Biochemist: A leucine on a helix of the target is touched by both framework and loops of the starting nanobody. The target is a CENP-V/GFA domain-containing protein from Hyphomicrobiales: MTMKKGKCLCGYIVFEVQANPIYMVNCFCRDCQIVSGSQFYGAYGVTLNSGIKNLSNEPSSYKVISDSGRENTRKFCPKCGSRVWAEIPDLNLASVSGFALEDRSHFKPTINYHIKQAPKWCLIDKKMTSYEEQEVLATDQSD

The nanobody, numbered sequentially along its chain, is: QVQLQESGGGLVQAGGSLRLSCAASGNSISNLAMGWYRQAPGKEREFVAAILLANITNYADSVKGRFTISRDNAKNTVYLQMNSLKPEDTAVYYCASLGKKYWGQGTQVTVSS

Predicted structure:
């Protein structure tokens, strides 16, 4: 297990990834496009409770609560705006921005989610496993 | 419309094993992220394990290394293999979609010391 440092663009937020990744995925869903400003959000997934440690200032937060009550709290730098990670406590997951890692060679995604939502001009790496969609995570309604 | 039915709970000695099953009916769950949650008396329901597409799995720290989530899409079923059980694992275990839209009725697991 190798500790990996990450930071926002300006260095105001510095953190450490303290666990092996559970997943490395590129998510092409529309929300991920908006939050990243790109074709996809590069997600480096680790266990929330033990996999990430903030080493610096507190990031700003934007929380979305799905109709079913699942929280997704997006963390970003209040000074430069860089997205650094998201917290999904219901799954014990922290979804770290793979591009916020200081040594980006550690971000080697193997899976594409939601390629149906990818812009038509986007080239999808044929070496990666791709899913057209991953149904039923963000929009579930339950009583 | 999906209905989830858990089975496989029961009374077991500490150190023992149980395998919980979550059979789905109505529609396929093959494209759903699925999970197990548990609730002990007087406590809030807590996350136990999740299985996502591409069989990506994650666990609560308290069960990692002892529990294994899996699924069989041909049988429309999710499993939780529980090994090295401890009295603190005593709870009602619920199968659910991770969007929390679909929940099972729960199955009791009791681990005696």
């Amino acid at each position: 297990m190798t500790m990996k440092k990450g930071k926002c663009l300006c260095g105001y937020i510095v953190f450490e990834v303290q666990a092996n990744p559970i997943y490395m995925v590129n998510c092409f869903c529309r929300d991920c496009q908006i939050v990243s400003g790109s074709q996809f959000y590069g997600a480096y997934g680790v266990t929330l409770n033990s996999g990430i440690k903030n080493l610096s200032n507190e990031p700003s937060s934007y929380k979305v609560i799905s109709d079913s009550g699942r929280e997704n709290t997006r963390k970003f730098c209040p000074k430069c705006g860089s997205r650094v990670w998201a917290e999904i406590p219901d799954l014990n997951l922290a979804s770290v921005s793979g591009f916020a890692l200081e040594d980006r060679s550690h971000f080697k995604p193997t899976i594409n989610y939601h390629i149906k939502q990818a812009p038509k001009w986007c080239l999808i790496d044929k070496k990666m496993t791709s899913y057209e969609e991953q149904e039923v995570l963000a929009t579930d309604q339950s009583d | 419309q999906v209905q989830l039915q858990e089975s496989g709970g029961g009374l077991v000695q500490a150190g023992g094993s149980l395998r919980l099953s979550c059979a789905a009916s109505g529609n396929s769950i093959s494209n759903l992220a699925m999970g197990w949650y548990r609730q002990a008396p007087g406590k809030e329901r807590e996350f136990v394990a999740a299985i996502l597409l591409a069989n990506i799995t994650n666990y609560a720290d308290s069960v990692k290394g002892r529990f294994t989530i899996s699924r069989d899409n041909a049988k429309n079923t999710v499993y939780l293999q529980m090994n090295s059980l401890k009295p603190e694992d005593t709870a009602v275990y619920y199968c659910a979609s991770l969007g929390k839209k679909y929940w099972g009725q729960g199955t009791q697991v009791t681990v005696s010391s």

Structural biologist: That leucine is the target's Leu91. All structures and outcomes here come from computation, not experiment.

Biochemist: Take threonine in place of Gly99 in the binder's CDR3, whose backbone hydrogen-bonds to target Ser68. How does it stack up?

Structural biologist: Roughly level with the start in predicted binding, so glycine stays. Threonine keeps the bond and reaches target Glu135, to no evident benefit.

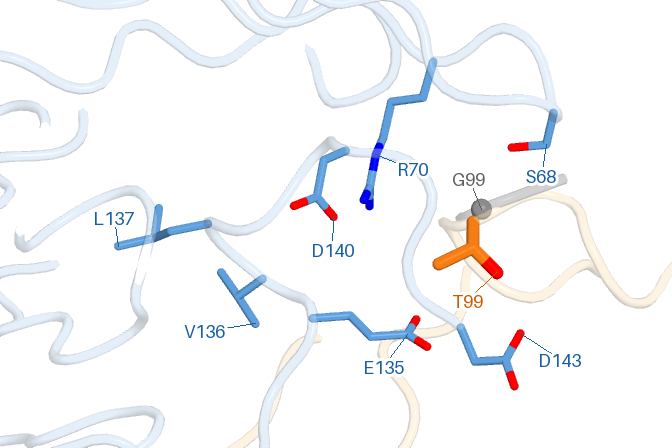
Threonine in place of Gly99 near target Ser68 and Glu135, with the old side chain gray, the new one orange and target residues blue. These views use one predicted model apiece and draw its polar contacts as dashes; a bond that most other predictions lack is treated as absent in the text.

Biochemist: What about proline in place of Leu53 in CDR2, with arginine in place of Leu98 in CDR3? Leu53 touches target Tyr131 and Gln134, and Leu98 touches Leu91; their backbones bond to target Tyr113 and Arg70, respectively.

Structural biologist: The pair enhances predicted binding, making this the best design so far. Pro53 keeps its bond and rests on Tyr113, while Arg98 bonds to target Ser68 and Ser142. The binder shifts: its Ala33 meets Leu91 and its Tyr37 bonds to the target's Asp90 backbone, though its Tyr59 loses a bond. The new seating may help, but neither swap can be credited alone.

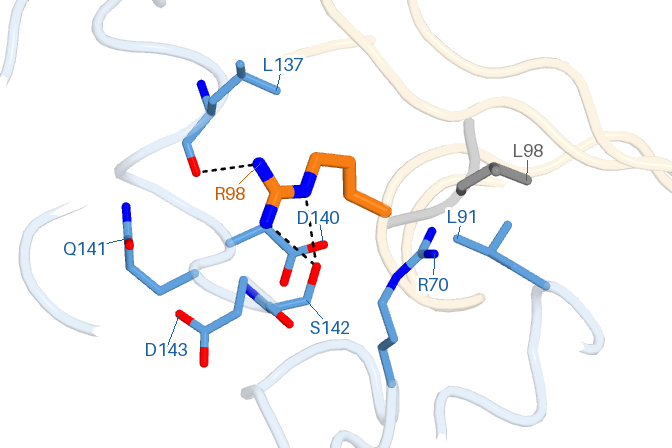
Arginine in place of Leu98, with target Arg70, Leu91 and Ser142.

Biochemist: How would you categorise histidine in place of Asn31, a CDR1 residue grazing target Glu133 and Gln134?

Structural biologist: Affinity-neutral in the prediction, and not kept. Histidine also brushes target Glu135, but such glancing contacts probably count for little.

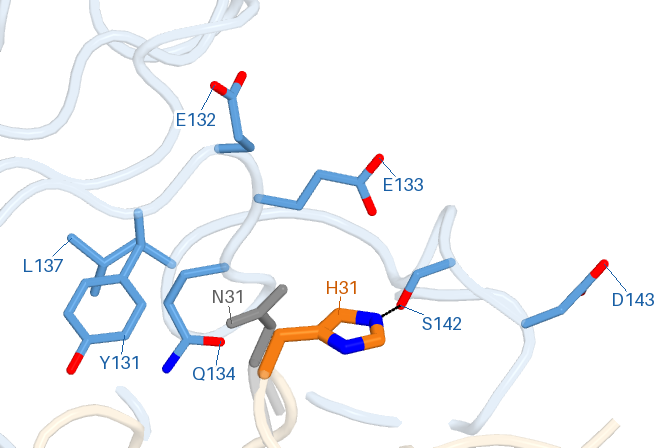
Histidine in place of Asn31, near target Glu133 and Gln134.

Biochemist: And valine in place of Ala33, which lies against target Leu91 from CDR1? Tighter, looser or the same?

Structural biologist: Predicted to be about the same, so alanine remains. Valine adds packing and a backbone bond to target Glu135, while binder Lys101 loses a backbone bond to Ser68. Perhaps these cancel.

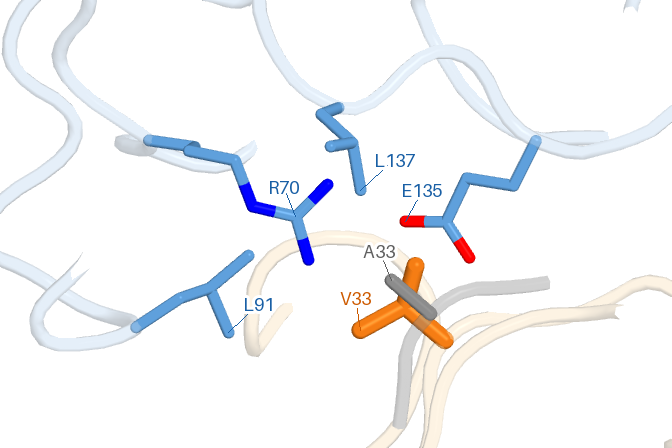
Valine in place of Ala33, with target Leu91 and Glu135.

Biochemist: In CDR2, Ile56 sits on target Ile22 and Tyr23. How do you classify phenylalanine there?

Structural biologist: As enhancing predicted affinity, and it joins the best design so far. The ring keeps both contacts and extends to target Val25 and Ile111. A broad, flat side chain likely covers this hydrophobic strand surface more fully. Elsewhere, binder Asp61 gains a hydrogen bond to target Ser50.

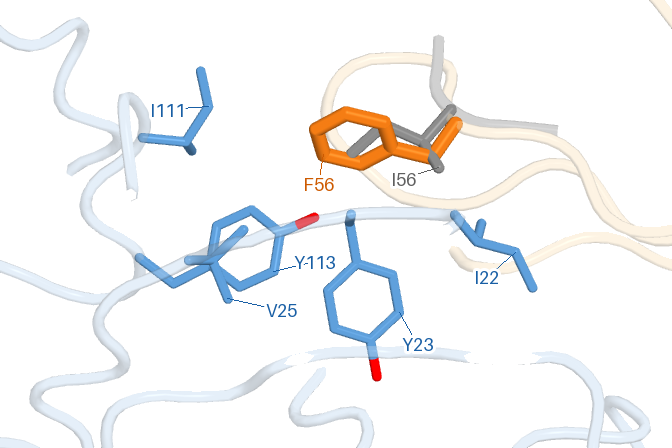
Phenylalanine in place of Ile56, with target Ile22, Tyr23, Val25 and Ile111.

Biochemist: Now tyrosine in place of that Phe56, plus phenylalanine in place of Leu52, which contacts target Tyr23, Leu91, Leu93 and Leu137. Which label fits?

Structural biologist: Strongly detrimental to predicted binding, so both are dropped. No reliable bound arrangement emerges. A ring at 52 could crowd the interface, or the hydroxyl at 56 could be buried without a partner; this mutant cannot separate the two.

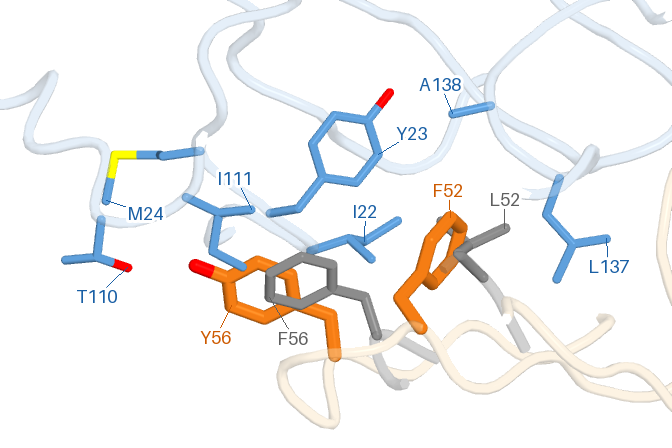
Tyrosine in place of Phe56 and phenylalanine in place of Leu52, with target Ile22, Tyr23, Ile111 and Leu137.

Biochemist: Consider asparagine in place of Leu32, which leans on target Glu135, and arginine in place of Lys100, which now only skims target Ser68 and Asp90. How does that compare with the best design so far?

Structural biologist: Roughly level in the model, and neither is adopted. Asn32 has no lasting contact, while Arg100 forms a salt bridge with Asp90. Loss and gain may offset each other, or both may be minor.

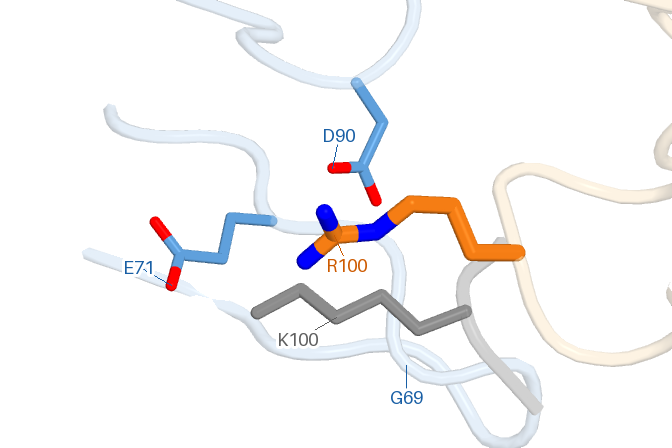
Arginine in place of Lys100, near target Asp90.

Biochemist: Ala50 in CDR2 hardly reaches target Leu91. What does phenylalanine in its place do?

Structural biologist: It impairs predicted binding, so alanine stays. The ring meets target Leu91 and Leu137, but binder Ala33 loses its contact with Leu91 and a backbone bond to Glu135, and Asn31 leaves target Gln134. The added bulk seems to displace CDR1.

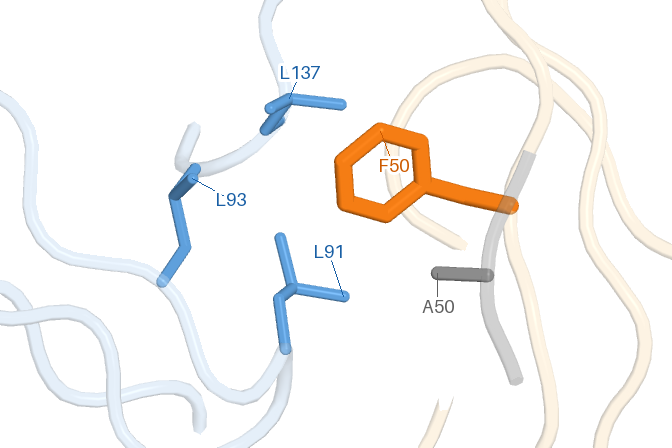
Phenylalanine in place of Ala50, with target Leu91, Leu93 and Leu137.

Biochemist: Which category for tryptophan in place of Tyr102, a CDR3 residue with no persistent target contact?

Structural biologist: Affinity-neutral, as computed, and not retained. Tryptophan finds no partner either, so its larger ring presumably goes unused.

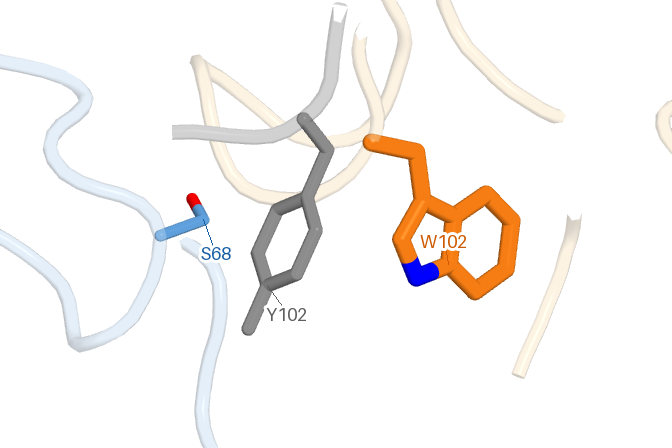
Tryptophan in place of Tyr102, with target Ser68.

Biochemist: Your verdict on valine in place of Ser97, which just brushes target Arg70 from CDR3?

Structural biologist: Expected binding is about the same, and serine stays. Valine makes no consistent contact, suggesting that the faint touch was worth little.

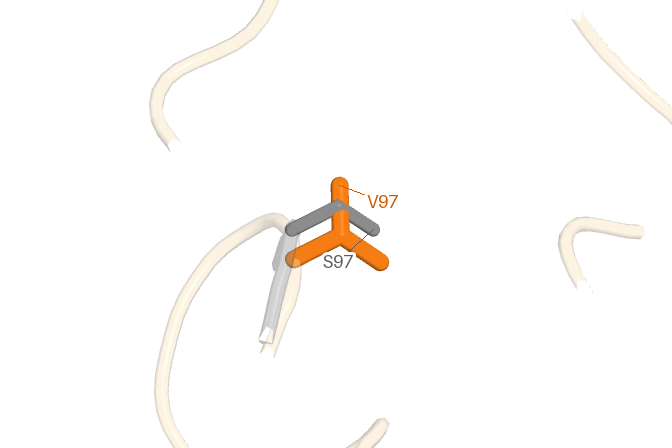
Valine in place of Ser97, with no target residue near enough to draw.

Biochemist: How would you class tryptophan in place of Phe56, on target Ile22, Tyr23, Val25 and Ile111?

Structural biologist: Severely detrimental to predicted affinity, so phenylalanine stays. Tryptophan touches the same residues, yet binder Asn31, Leu32 and Ala33 all lose contacts with target Glu135. The larger ring may prop the binder up, pulling CDR1 away.

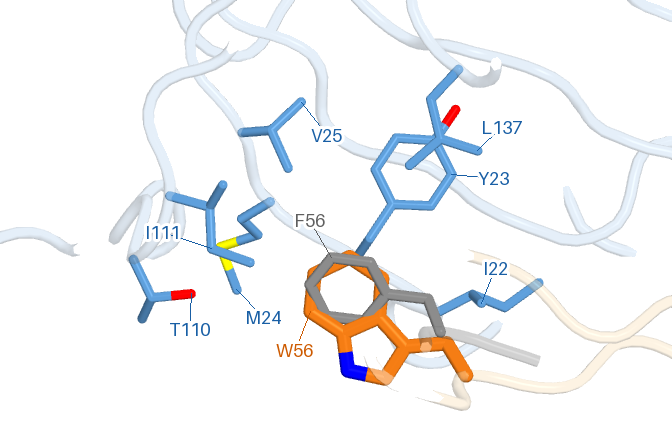
Tryptophan in place of Phe56, with target Ile22, Tyr23, Val25 and Ile111.

Biochemist: Pro53 nestles against target Tyr113 and Gln134, its backbone bonded to the tyrosine. What label does aspartate there get?

Structural biologist: Highly detrimental in the prediction, and it is discarded. The model finds no convincing complex. Leucine and proline, both nonpolar, fit here, so burying a negative charge near target Glu135 is a plausible cause.

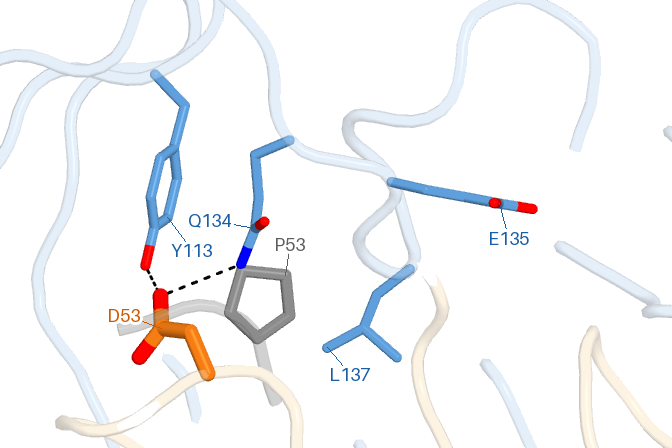
Aspartate in place of Pro53, with target Tyr113, Gln134 and Glu135.

Biochemist: Take tryptophan in place of Leu52, among target Tyr23 and the leucines, with leucine in place of Gly99, now only grazing target Ser68, Arg70 and Asp90. Where does that mutant stand?

Structural biologist: Behind the best design so far in predicted binding, so neither carries forward. Trp52 keeps Leu91 and Leu137 but loses Tyr23 and Leu93, while Leu99 reaches Leu91. Binder Leu32 and Ala33 lose contacts. Crowding seems likely, from either swap or both.

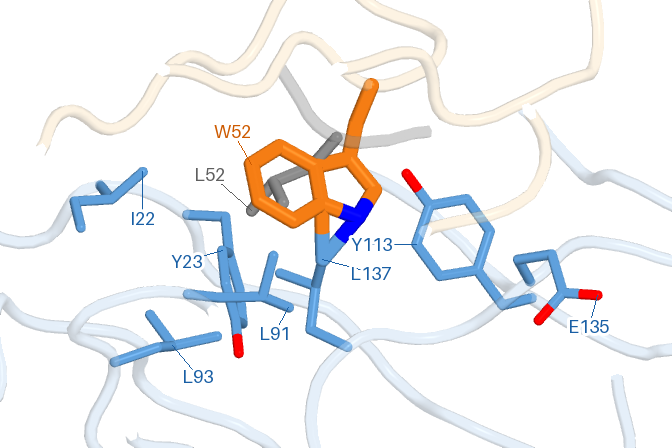
Tryptophan in place of Leu52, with target Tyr23, Leu91, Leu93 and Leu137.

Biochemist: What does asparagine do in place of Lys101, which rests on target Ser68 from CDR3?

Structural biologist: It enhances predicted binding and enters the best design so far. Asn101 itself has no stable contact. Instead, binder Gly99 gains a backbone bond to Ser68 and Ala33 one to target Arg70, while Leu52 and Pro53 shed some packing. Removing a long, positive side chain may let the loops settle, though the contacts leave the cause uncertain.

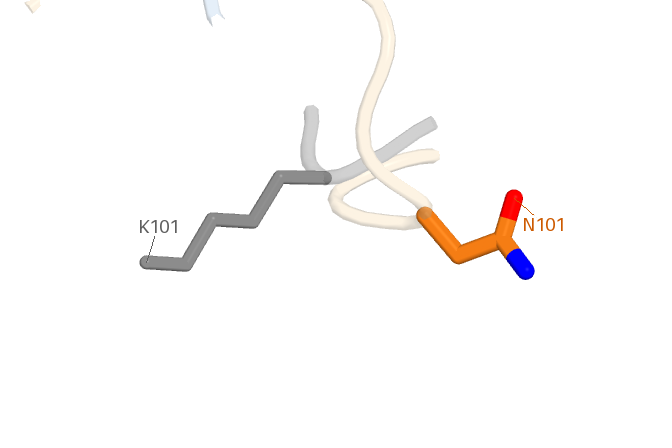
Asparagine in place of Lys101, the old binder laid over the new pose, with no target residue near enough to draw.

Biochemist: How do you categorise arginine in place of Phe56, on its hydrophobic patch, with glutamine in place of Gly99, now backbone-bonded to target Ser68?

Structural biologist: Sharply affinity-reducing, by prediction, and both are set aside. There is no trustworthy pose to inspect. Charge should suit that patch poorly, but glutamine could also disturb CDR3.

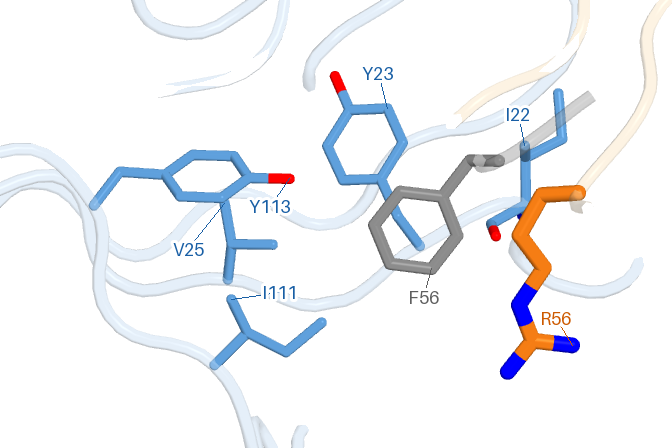
Arginine in place of Phe56, with target Ile22, Tyr23, Val25 and Ile111.

Biochemist: And proline in place of both Ala54, which touches target Tyr113, and Phe56, spanning that same patch? Tighter or looser?

Structural biologist: Looser, the model predicts, so neither is kept. Pro54 meets target Ile111 and Tyr131, while Pro56 covers only Ile22 and Tyr23. The bonds from binder Ala33 and Asp61 disappear. Reduced coverage or a stiffened CDR2 could be responsible.

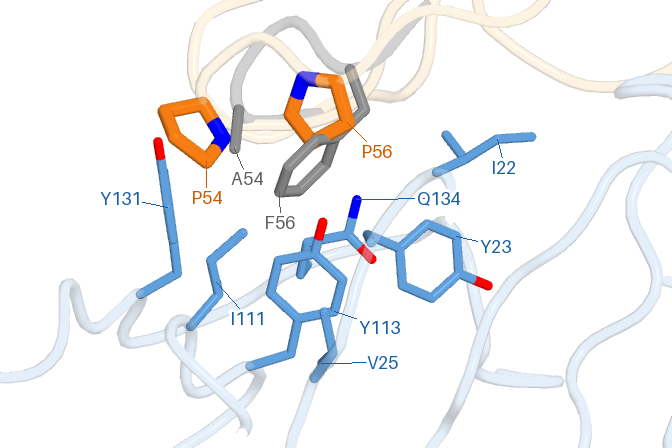
Proline in place of Ala54 and Phe56, with target Ile22, Tyr23, Ile111 and Tyr131.

Biochemist: Which design comes out best overall?

Structural biologist: The one carrying Pro53, Phe56, Arg98 and Asn101. Its interface is confidently modelled, and its predicted binding is far better than the start's. Its sequence is: QVQLQESGGGLVQAGGSLRLSCAASGNSISNLAMGWYRQAPGKEREFVAAILPANFTNYADSVKGRFTISRDNAKNTVYLQMNSLKPEDTAVYYCASRGKNYWGQGTQVTVSS

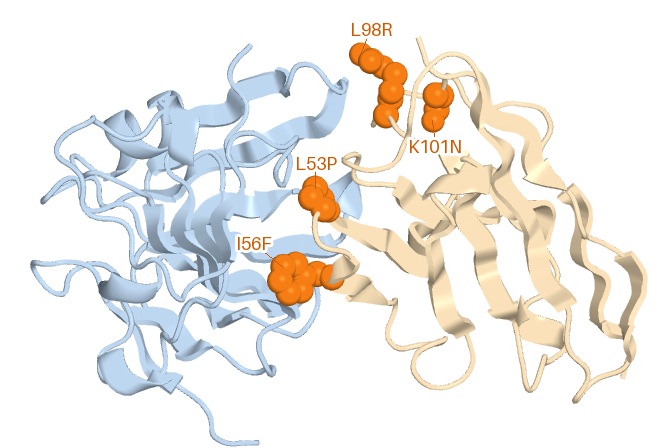
The final complex, target pale blue and binder pale orange, with side chains that differ from the start as orange spheres.

Biochemist: So what does this target want from a binder?

Structural biologist: The predictions favor a hydrophobic CDR2 of the right size: phenylalanine at 56 over target Ile22, Tyr23, Val25 and Ile111, leucine at 52 against Tyr23, Leu93 and Leu137, and a nonpolar residue at 53 with its backbone bonded to Tyr113. Around target Leu91, the binder keeps a small Ala50, packs with Ala33 and Phe47, and makes hydrogen bonds through Tyr37 and Asn58.

CDR3 supplies polar contacts to target Asp67, Ser68 and Arg70, largely through backbone atoms. Arginine at 98, kept together with Pro53, suits this, and asparagine is favored over lysine at 101. The swaps at binder positions 31, 97 and 102 matter little.

The predictions argue against phenylalanine at 50, aspartate at 53 and tryptophan at 56. Aromatics at 52, and tyrosine, arginine or proline at 56, are suspect too, though seen only in pairs. Above all, avoid bulk that adds contacts locally while costing CDR1 its hold on the target.